The target is a DUF86 domain-containing protein from Alphaproteobacteria, possibly just one domain of it: MVRDARPVATEILTRIEKLKRLRSAGPLDVSIGSDTRDIVERCIEVISEASRRLPEGLKAQHPEVPWRNVADIGNVLRHHYDGVIEPVLTDVVLYQIDVLERAVQRILLDLNRE

The starting design is a 67-residue helical minibinder: DRFRRVLAQLGRWARQSPEFRRALAEALFGGNFERLWAAYREMSAGLDEPLSRAELRAVIDRLLASQ

The two are predicted to dock like this:
């Protein structure tokens, strides 16, 4: 049950901040079995699930985010197609989360003014 | 299994080419299939049986729909 989107937006941002800390800490090792891989997978799964709980009206205000792909990426992770997953996770943490972060920050700012 | 062979090849190219890695990630997480298709055409130019655009789309859709 989500009647207030602020906790959902905050959860997304909290997980993005953790990914950004990993990004800044040094070489990113997302090989299967590494602690970093487990943290990245968990963060992305939480982000994906939380994005599905954001109100559609708020998501519609941010078409720059591919909300369907964000919602679906957890499916890719759960099946561990590692020939593909490791390089994709690397790129997501390095570059792709920034668009999502900016949109969710704006959502949270707008919600705090209401 | 053709699906798994395709995935393995996409993964190899993503490890070899930062540009292909970015295109693959943009298709899966960023919603930009057309960038991946353009990159795939370049990387697959020497293959005997490259995927068509529709076949590559189906692979990506299958990955995203997997449970």
């Amino acid at each position: 049950m989500v009647r207030d989107a602020r906790p959902v937006a905050t959860e997304i941002l909290t997980r993005i901040e953790k990914l950004k800390r990993l990004r800044s800490a040094g070489p990113l090792d997302v090989s299967i079995g590494s602690d970093t891989r487990d943290i990245v997978e968990r963060c992305i799964e939480v982000i994906s699930e939380a994005s599905r709980r954001l109100p559609e009206g708020l998501k519609a205000q941010h078409p720059e985010v591919p909300w369907r792909n964000v919602a679906d990426i957890g499916n890719v992770l759960r099946h561990h197609y590692d020939g593909v997953i490791e390089p994709v996770l690397t790129d997501v943490v390095l570059y792709q989360i920034d668009v999502l972060e900016r949109a969710v920050q704006r959502i949270l700012l707008d919600l705090n003014r209401e | 299994d053709r699906f798994r062979r395709v995935l393995a090849q996409l993964g190899r190219w993503a490890r070899q080419s930062p540009e292909f890695r970015r295109a693959l990630a943009e298709a899966l997480f960023g919603g930009n299939f057309e960038r991946l298709w353009a990159a795939y055409r370049e990387m697959s130019a020497g293959l005997d049986e490259p995927l068509s655009r529709a076949e590559l789309r189906a692979v990506i859709d299958r990955l995203l729909a997997s449970q």

The site is a largely helical stretch of the target, running from about N69 to Q96. Its nonpolar residues include V70, I73, V76, V84, P87, V88 and V92, with Y81 on a connecting loop and polar groups such as N69, N75 and D91 among them. The binder meets it with helices 1, 2 and 4 and its C-terminal tail.

Every structure and outcome here is a computed prediction, untested by experiment. Each step mutates the binder and compares the variant with the working design, the best one so far.

## Step 1: A25I

Is A25I predicted to be harmful or helpful to the complex?

Result: Harmful, so it is dropped.

The binder's A25, in helix 2, rests against target V88 and D91. With isoleucine there, the model cannot place the binder reliably. A likely explanation is that the helix lies too close to the target for a bulky, branched side chain.

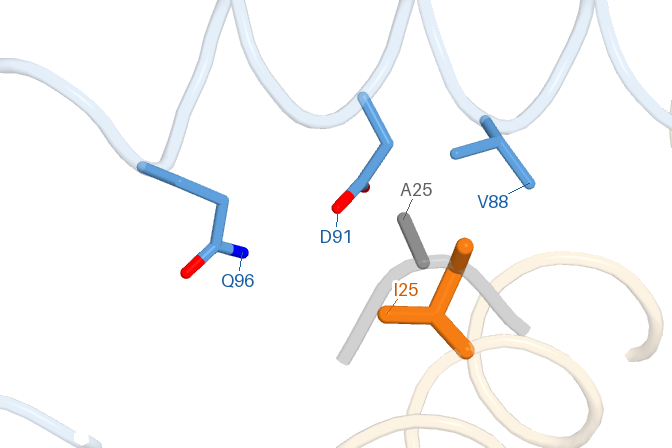
A25I beside target V88, D91 and Q96, with the old side chain in gray, the new one in orange and target residues in blue. Each close-up shows one of several predicted models, with close polar atoms joined by dashes; the description keeps to bonds found in a majority of the models.

## Step 2: L63P

Is it true that L63P would leave predicted binding unaffected?

Result: No, predicted binding drops, and leucine stays.

The binder's L63, in helix 4, lies against target V76 and Y81. The proline variant has no dependable docked structure. Proline is shorter and lacks the backbone NH a helix needs, so it may cost both packing and helix shape.

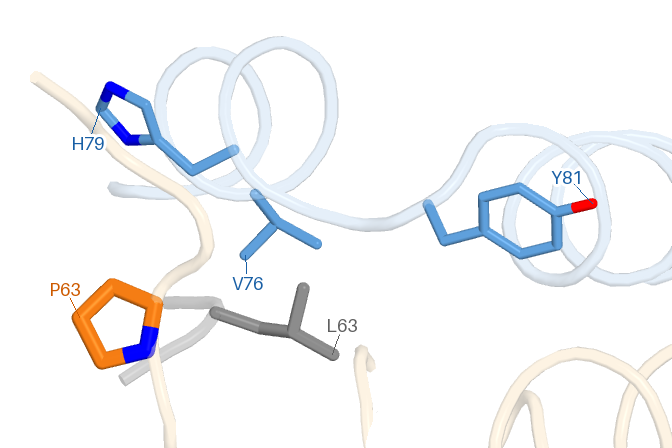
L63P near target V76, H79 and Y81.

## Step 3: R21V + L28I + F29Y

Can R21V + L28I + F29Y be regarded as beneficial for modelled engagement of the target?

Result: No, the set is inconsequential and is not kept.

All three are in helix 2. Valine at 21 still touches target P87 but gives up arginine's packing and salt bridge with target D91, and the binder's R22 also stops packing there. Isoleucine at 28 keeps the backbone hydrogen bond to target N69 and the contact with V88. Tyrosine at 29 occupies the same patch as phenylalanine: target V70, I73, V92 and Q96. The salt bridge looks dispensable, although offsetting effects could be hidden.

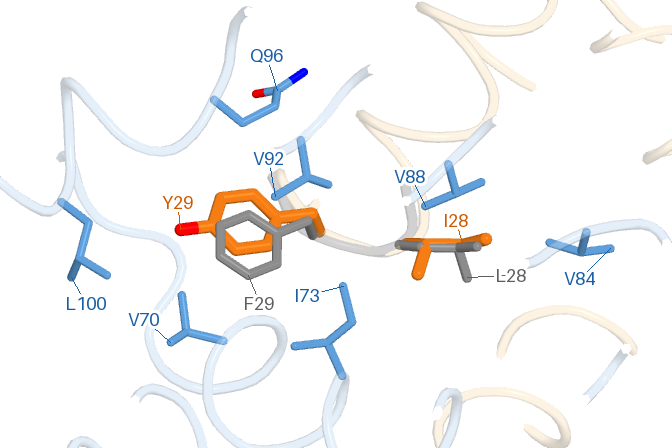
F29Y and L28I among target V70, I73, V88, V92 and Q96.

## Step 4: L28M

If you tried L28M, what would you expect for binding?

Result: Essentially no predicted change, so leucine remains.

Methionine preserves the bond to target N69 and the contact with V88, and reaches on to V76 and V84. The extra reach earns nothing, perhaps because the backbone hydrogen bond, which either residue can make, matters more here.

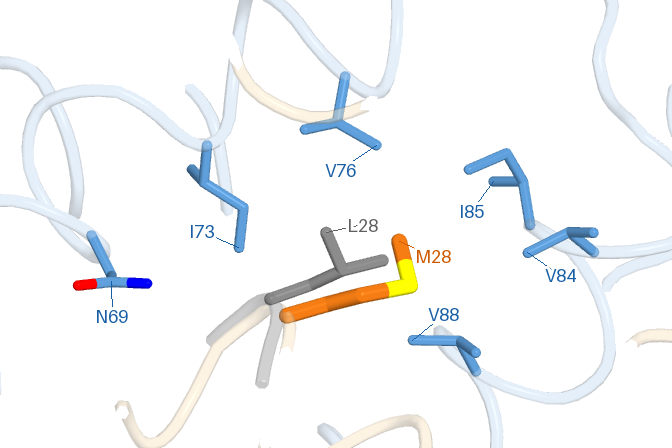
L28M with target N69, V76, V84 and V88.

## Step 5: A65G

Does A65G retain less predicted affinity than the working design?

Result: No, it retains about the same and is set aside.

Alanine and glycine both only graze target N75 from the binder's tail. The binder's Q67 loses its backbone hydrogen bond to target H79 at no evident cost, which suggests that the tail has some latitude.

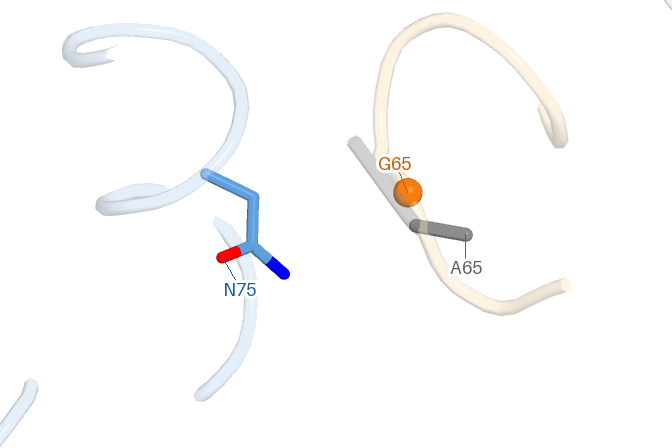
A65G next to target N75.

## Step 6: R22Q

Is R22Q predicted to weaken or strengthen the association?

Result: It does neither, and the working design is unchanged.

The binder's R22, in helix 2, forms a salt bridge with target D91 and leans on D91 and Y95. Glutamine keeps only the packing against D91. Exposed salt bridges often contribute little because water competes for both charges, and that may apply here.

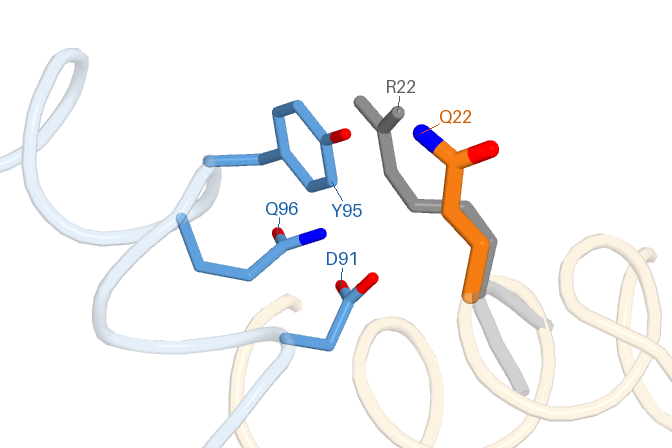
R22Q facing target D91, Y95 and Q96.

## Step 7: L7K + A25L + Q67L

Is L7K + A25L + Q67L harmful or helpful to the modelled complex?

Result: Very harmful, and all three are discarded.

No trustworthy binding mode emerges, so only the old contacts can guide us. Lysine puts a charge where the binder's L7, in helix 1, met target Y81 and V84. Leucine at 25 adds bulk where isoleucine already fared badly. Leucine at 67 cannot make glutamine's side-chain hydrogen bond to target N75. Any of these could contribute.

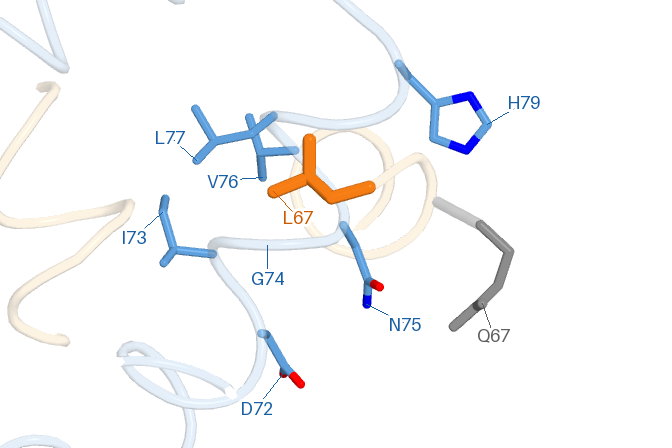
Q67L near target N75, V76 and H79, with the variant laid onto the earlier design's pose.

## Step 8: G30P

Would G30P leave predicted binding as it is?

Result: No, predicted binding falls, so glycine stays.

The binder's G30, in helix 2, only brushes target P66 and Q96, yet proline leaves the binder's placement uncertain. Its rigid ring may distort the backbone right beside F29 and the binder's hydrogen bonds to target N69.

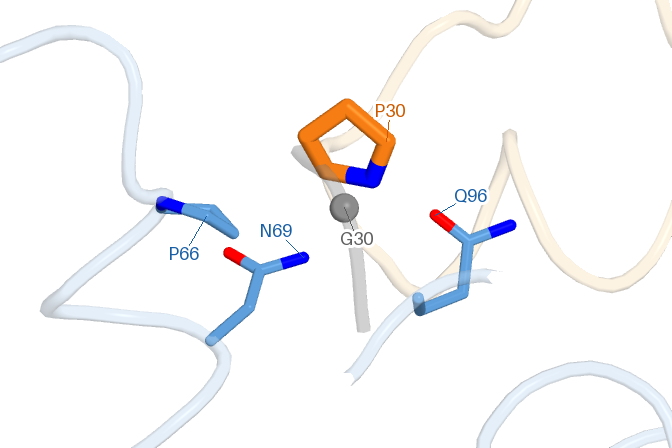
G30P near target P66, N69 and Q96.

## Step 9: L10Y

Can L10Y be counted as a benefit to predicted binding?

Result: No, it makes little difference and is not adopted.

In helix 1, tyrosine skims target V84 just as leucine does, so the ring finds no new surface. Elsewhere, the binder's A65 gains a backbone hydrogen bond to target H79, while its R15 loses a hydrogen bond to the backbone of target G83.

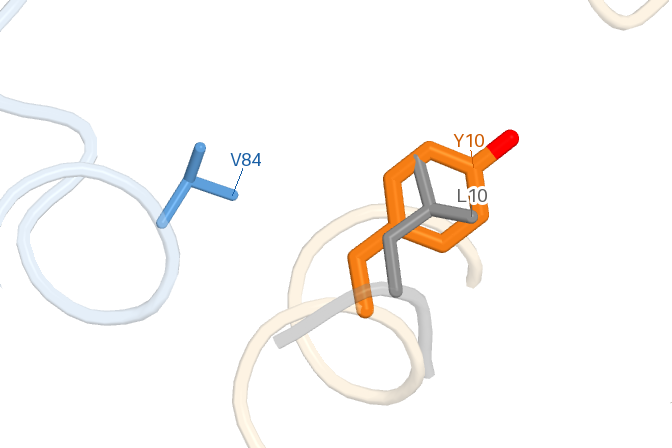
L10Y beside target V84.

## Step 10: R15H + R22H

What would you anticipate for binding from R15H + R22H?

Result: A large predicted improvement. This becomes the working design.

At 15, in helix 1, histidine trades arginine's bond to the backbone of target G83 for packing against P87. At 22, it replaces the salt bridge to target D91 with a hydrogen bond, still packing on D91 but leaving Y95. The binder's A65 also gains a backbone bond to target H79.

Compact rings may fit this surface better than long, flexible arginines. Shedding the charge at 22 did not help in step 6, but neither histidine is tested alone, so the credit belongs to the pair.

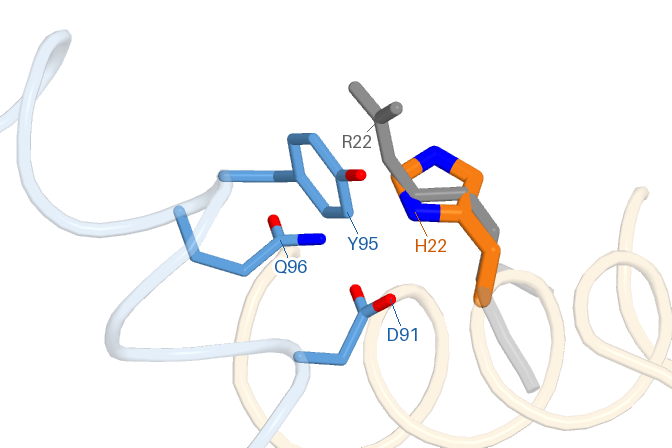
R22H with target D91, Y95 and Q96.

## Step 11: H15Y + G30L

Does H15Y + G30L hold less predicted affinity than the working design?

Result: Yes, it holds less and is dropped.

Tyrosine at 15 keeps target P87 and adds packing and a hydrogen bond with E86. Leucine at 30 settles against target P66, Q96 and V99. The binder's H22 and F29 also pick up target Y95 and I97, respectively. These added contacts do not explain the decline.

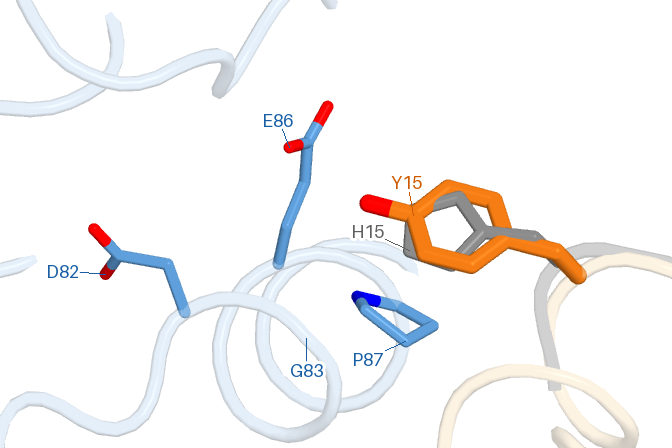
H15Y near target G83, E86 and P87.

## Step 12: G30S + L63F

Does G30S + L63F weaken or strengthen the modelled association?

Result: It weakens it greatly, and neither mutation is kept.

Serine at 30 hydrogen-bonds to target Q96. Leucine at 63 touches only target Y81 in the working design, whereas phenylalanine spreads across V76, Y81, V84 and I85. Meanwhile the binder's L64 loses target D72, and its A65 loses the bond to H79. The ring may be nudging the end of helix 4 out of place, though serine could share the blame.

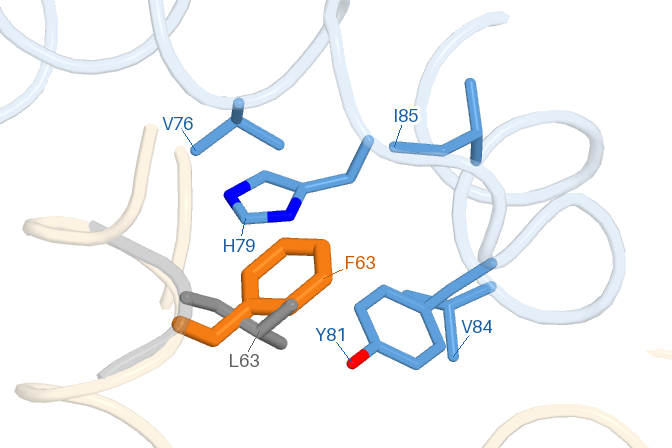
L63F against target V76, Y81, V84 and I85.

## Step 13: A14R + R21F

Is A14R + R21F expected to harm or help the complex?

Result: It is predicted to do great harm and is discarded.

Arginine at 14, in helix 1, exchanges alanine's contact with target P87 for a salt bridge to E86. Phenylalanine at 21 keeps P87 but loses target D91, and the bond from the binder's A65 to target H79 disappears. Step 3 tolerated the loss of D91, so crowding around P87 is a more plausible cause.

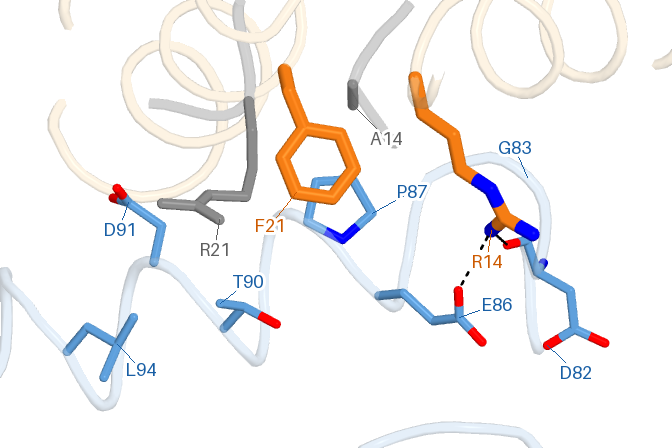
R21F and A14R around target E86, P87 and D91.

## Step 14: R4E + H22R + L63F

Is it true that R4E + H22R + L63F would leave predicted binding unaffected?

Result: No, predicted binding drops sharply, and the working design stands.

Glutamate at 4, in helix 1, packs against target Y81, which arginine only grazed. Arginine at 22 restores the salt bridge to target D91 and the contact with Y95, but undoes part of step 10. Phenylalanine at 63 covers target V76, Y81 and V84. The binder's L64 loses target D72 and its backbone bond to N75, and A65 loses H79. The resemblance to step 12 casts suspicion on L63F without isolating it.

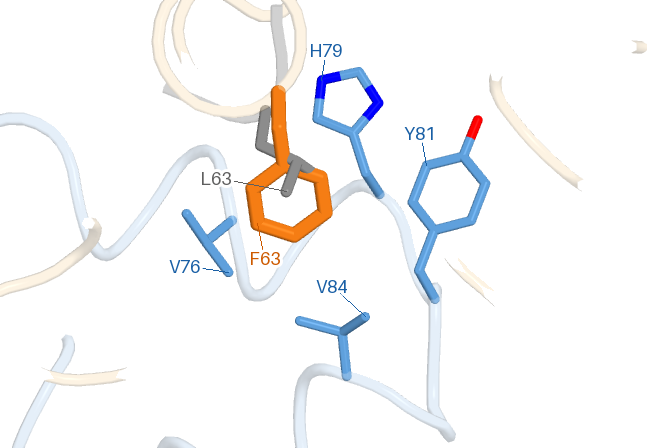
L63F with target V76, H79, Y81 and V84.

## Step 15: F3Y + A14I

Can F3Y + A14I be regarded as beneficial for predicted binding?

Result: No, it is strongly detrimental and is left behind.

In helix 1, the binder's F3 rests on target Y81 and its A14 on target P87. The variant yields no reliable complex. As in step 13, a larger residue at 14 accompanies a steep decline, hinting at limited room, although the new hydroxyl at 3 may also matter.

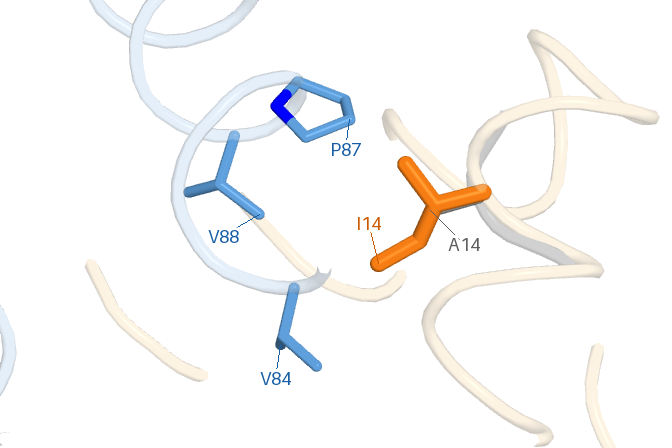
A14I near target V84, P87 and V88.

## Step 16: A25G

If you tried A25G, what would you predict for binding?

Result: A predicted improvement, carried forward into the working design.

Glycine gives up alanine's packing on target V88 and D91, and only brushes D91 and Q96. Around it, the binder's R21 leaves D91, salt bridge included, for target T90, and H22 gains target Y95. The binder's L63 forms a backbone-to-backbone hydrogen bond with target V76.

Glycine usually destabilizes a helix, but here removing the methyl group may let the binder seat better. That fits the poor showing of isoleucine and of the leucine-containing variant.

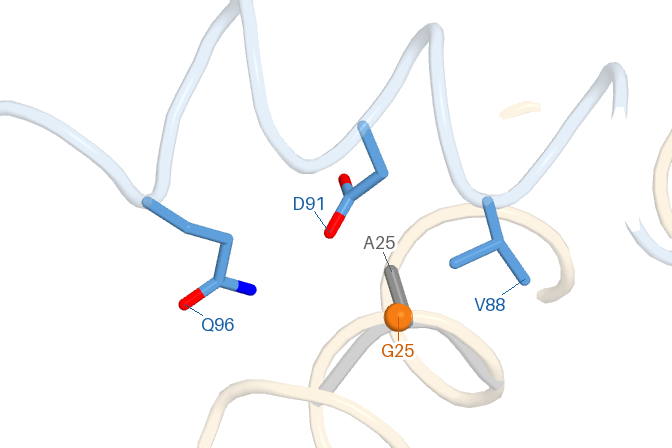
A25G beside target V88, D91 and Q96.

## Step 17: E26S + L28V + L63M

Does E26S + L28V + L63M retain less predicted affinity than the working design?

Result: No, it holds more, and all three are kept.

Serine at 26, in helix 2, hydrogen-bonds to target Q96 as glutamate did, without the charge. Valine at 28 keeps target N69 and V88 but releases V76. Methionine at 63 lies across target V76, Y81 and V84, though leucine's backbone bonds to V76 and H79 are lost. The binder's L24 also reaches target V84.

Methionine covers much the same surface as phenylalanine did, and its flexibility may allow an easier fit. The gain cannot be assigned to any one mutation.

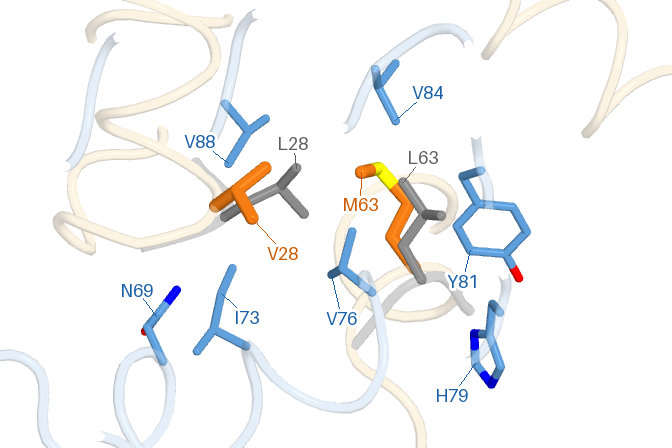
L63M and L28V among target N69, V76, Y81, V84 and V88.

## What this target wants

The best design overall carries R15H + R22H + A25G + E26S + L28V + L63M. It has a confidently modelled interface and is predicted to bind far better than the start: DRFRRVLAQLGRWAHQSPEFRHALGSAVFGGNFERLWAAYREMSAGLDEPLSRAELRAVIDRMLASQ

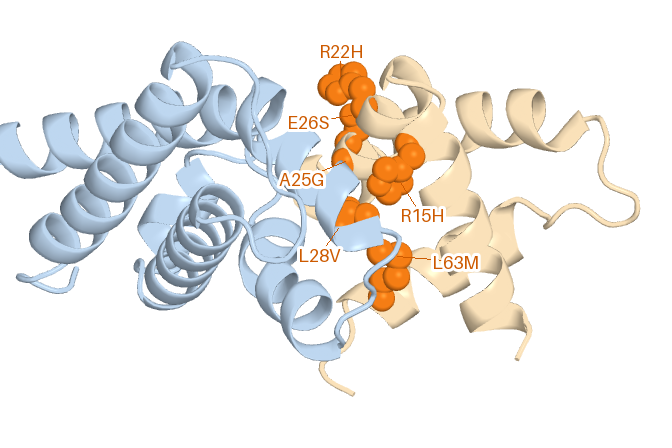
The final complex, with the target in pale blue, the binder in pale orange and side chains that differ from the start as orange spheres.

The predictions favor a close-fitting helix 2. Binder position 25 does best as glycine, and 29 carries an aromatic ring against target V70, I73, V92 and Q96. Position 28 accepts several aliphatic residues and, with A27, bonds to target N69 through the backbone. L24 covers target V84 and V88, while a small polar residue at 26 suffices for target Q96.

Around target P87 and D91, the predictions favor histidines at binder positions 15 and 22, taken as a pair, with alanine kept at 14. Salt bridges to D91 appear optional. At target Y81, the binder retains F3, R4 and L7, and a flexible nonpolar side chain at 63 spans the patch from V76 to V84. Beside it, the backbones of binder L64 and A65 bond to target N75 and H79.

The modelled results argue against bulk at 25 and proline at 30 or 63. Less certainly, since these come only in combinations, they also argue against large residues at 14, phenylalanine at 63 and other replacements for G30. Added contacts alone are a poor guide on this surface, where several variants touch more of the target and are predicted to bind less well.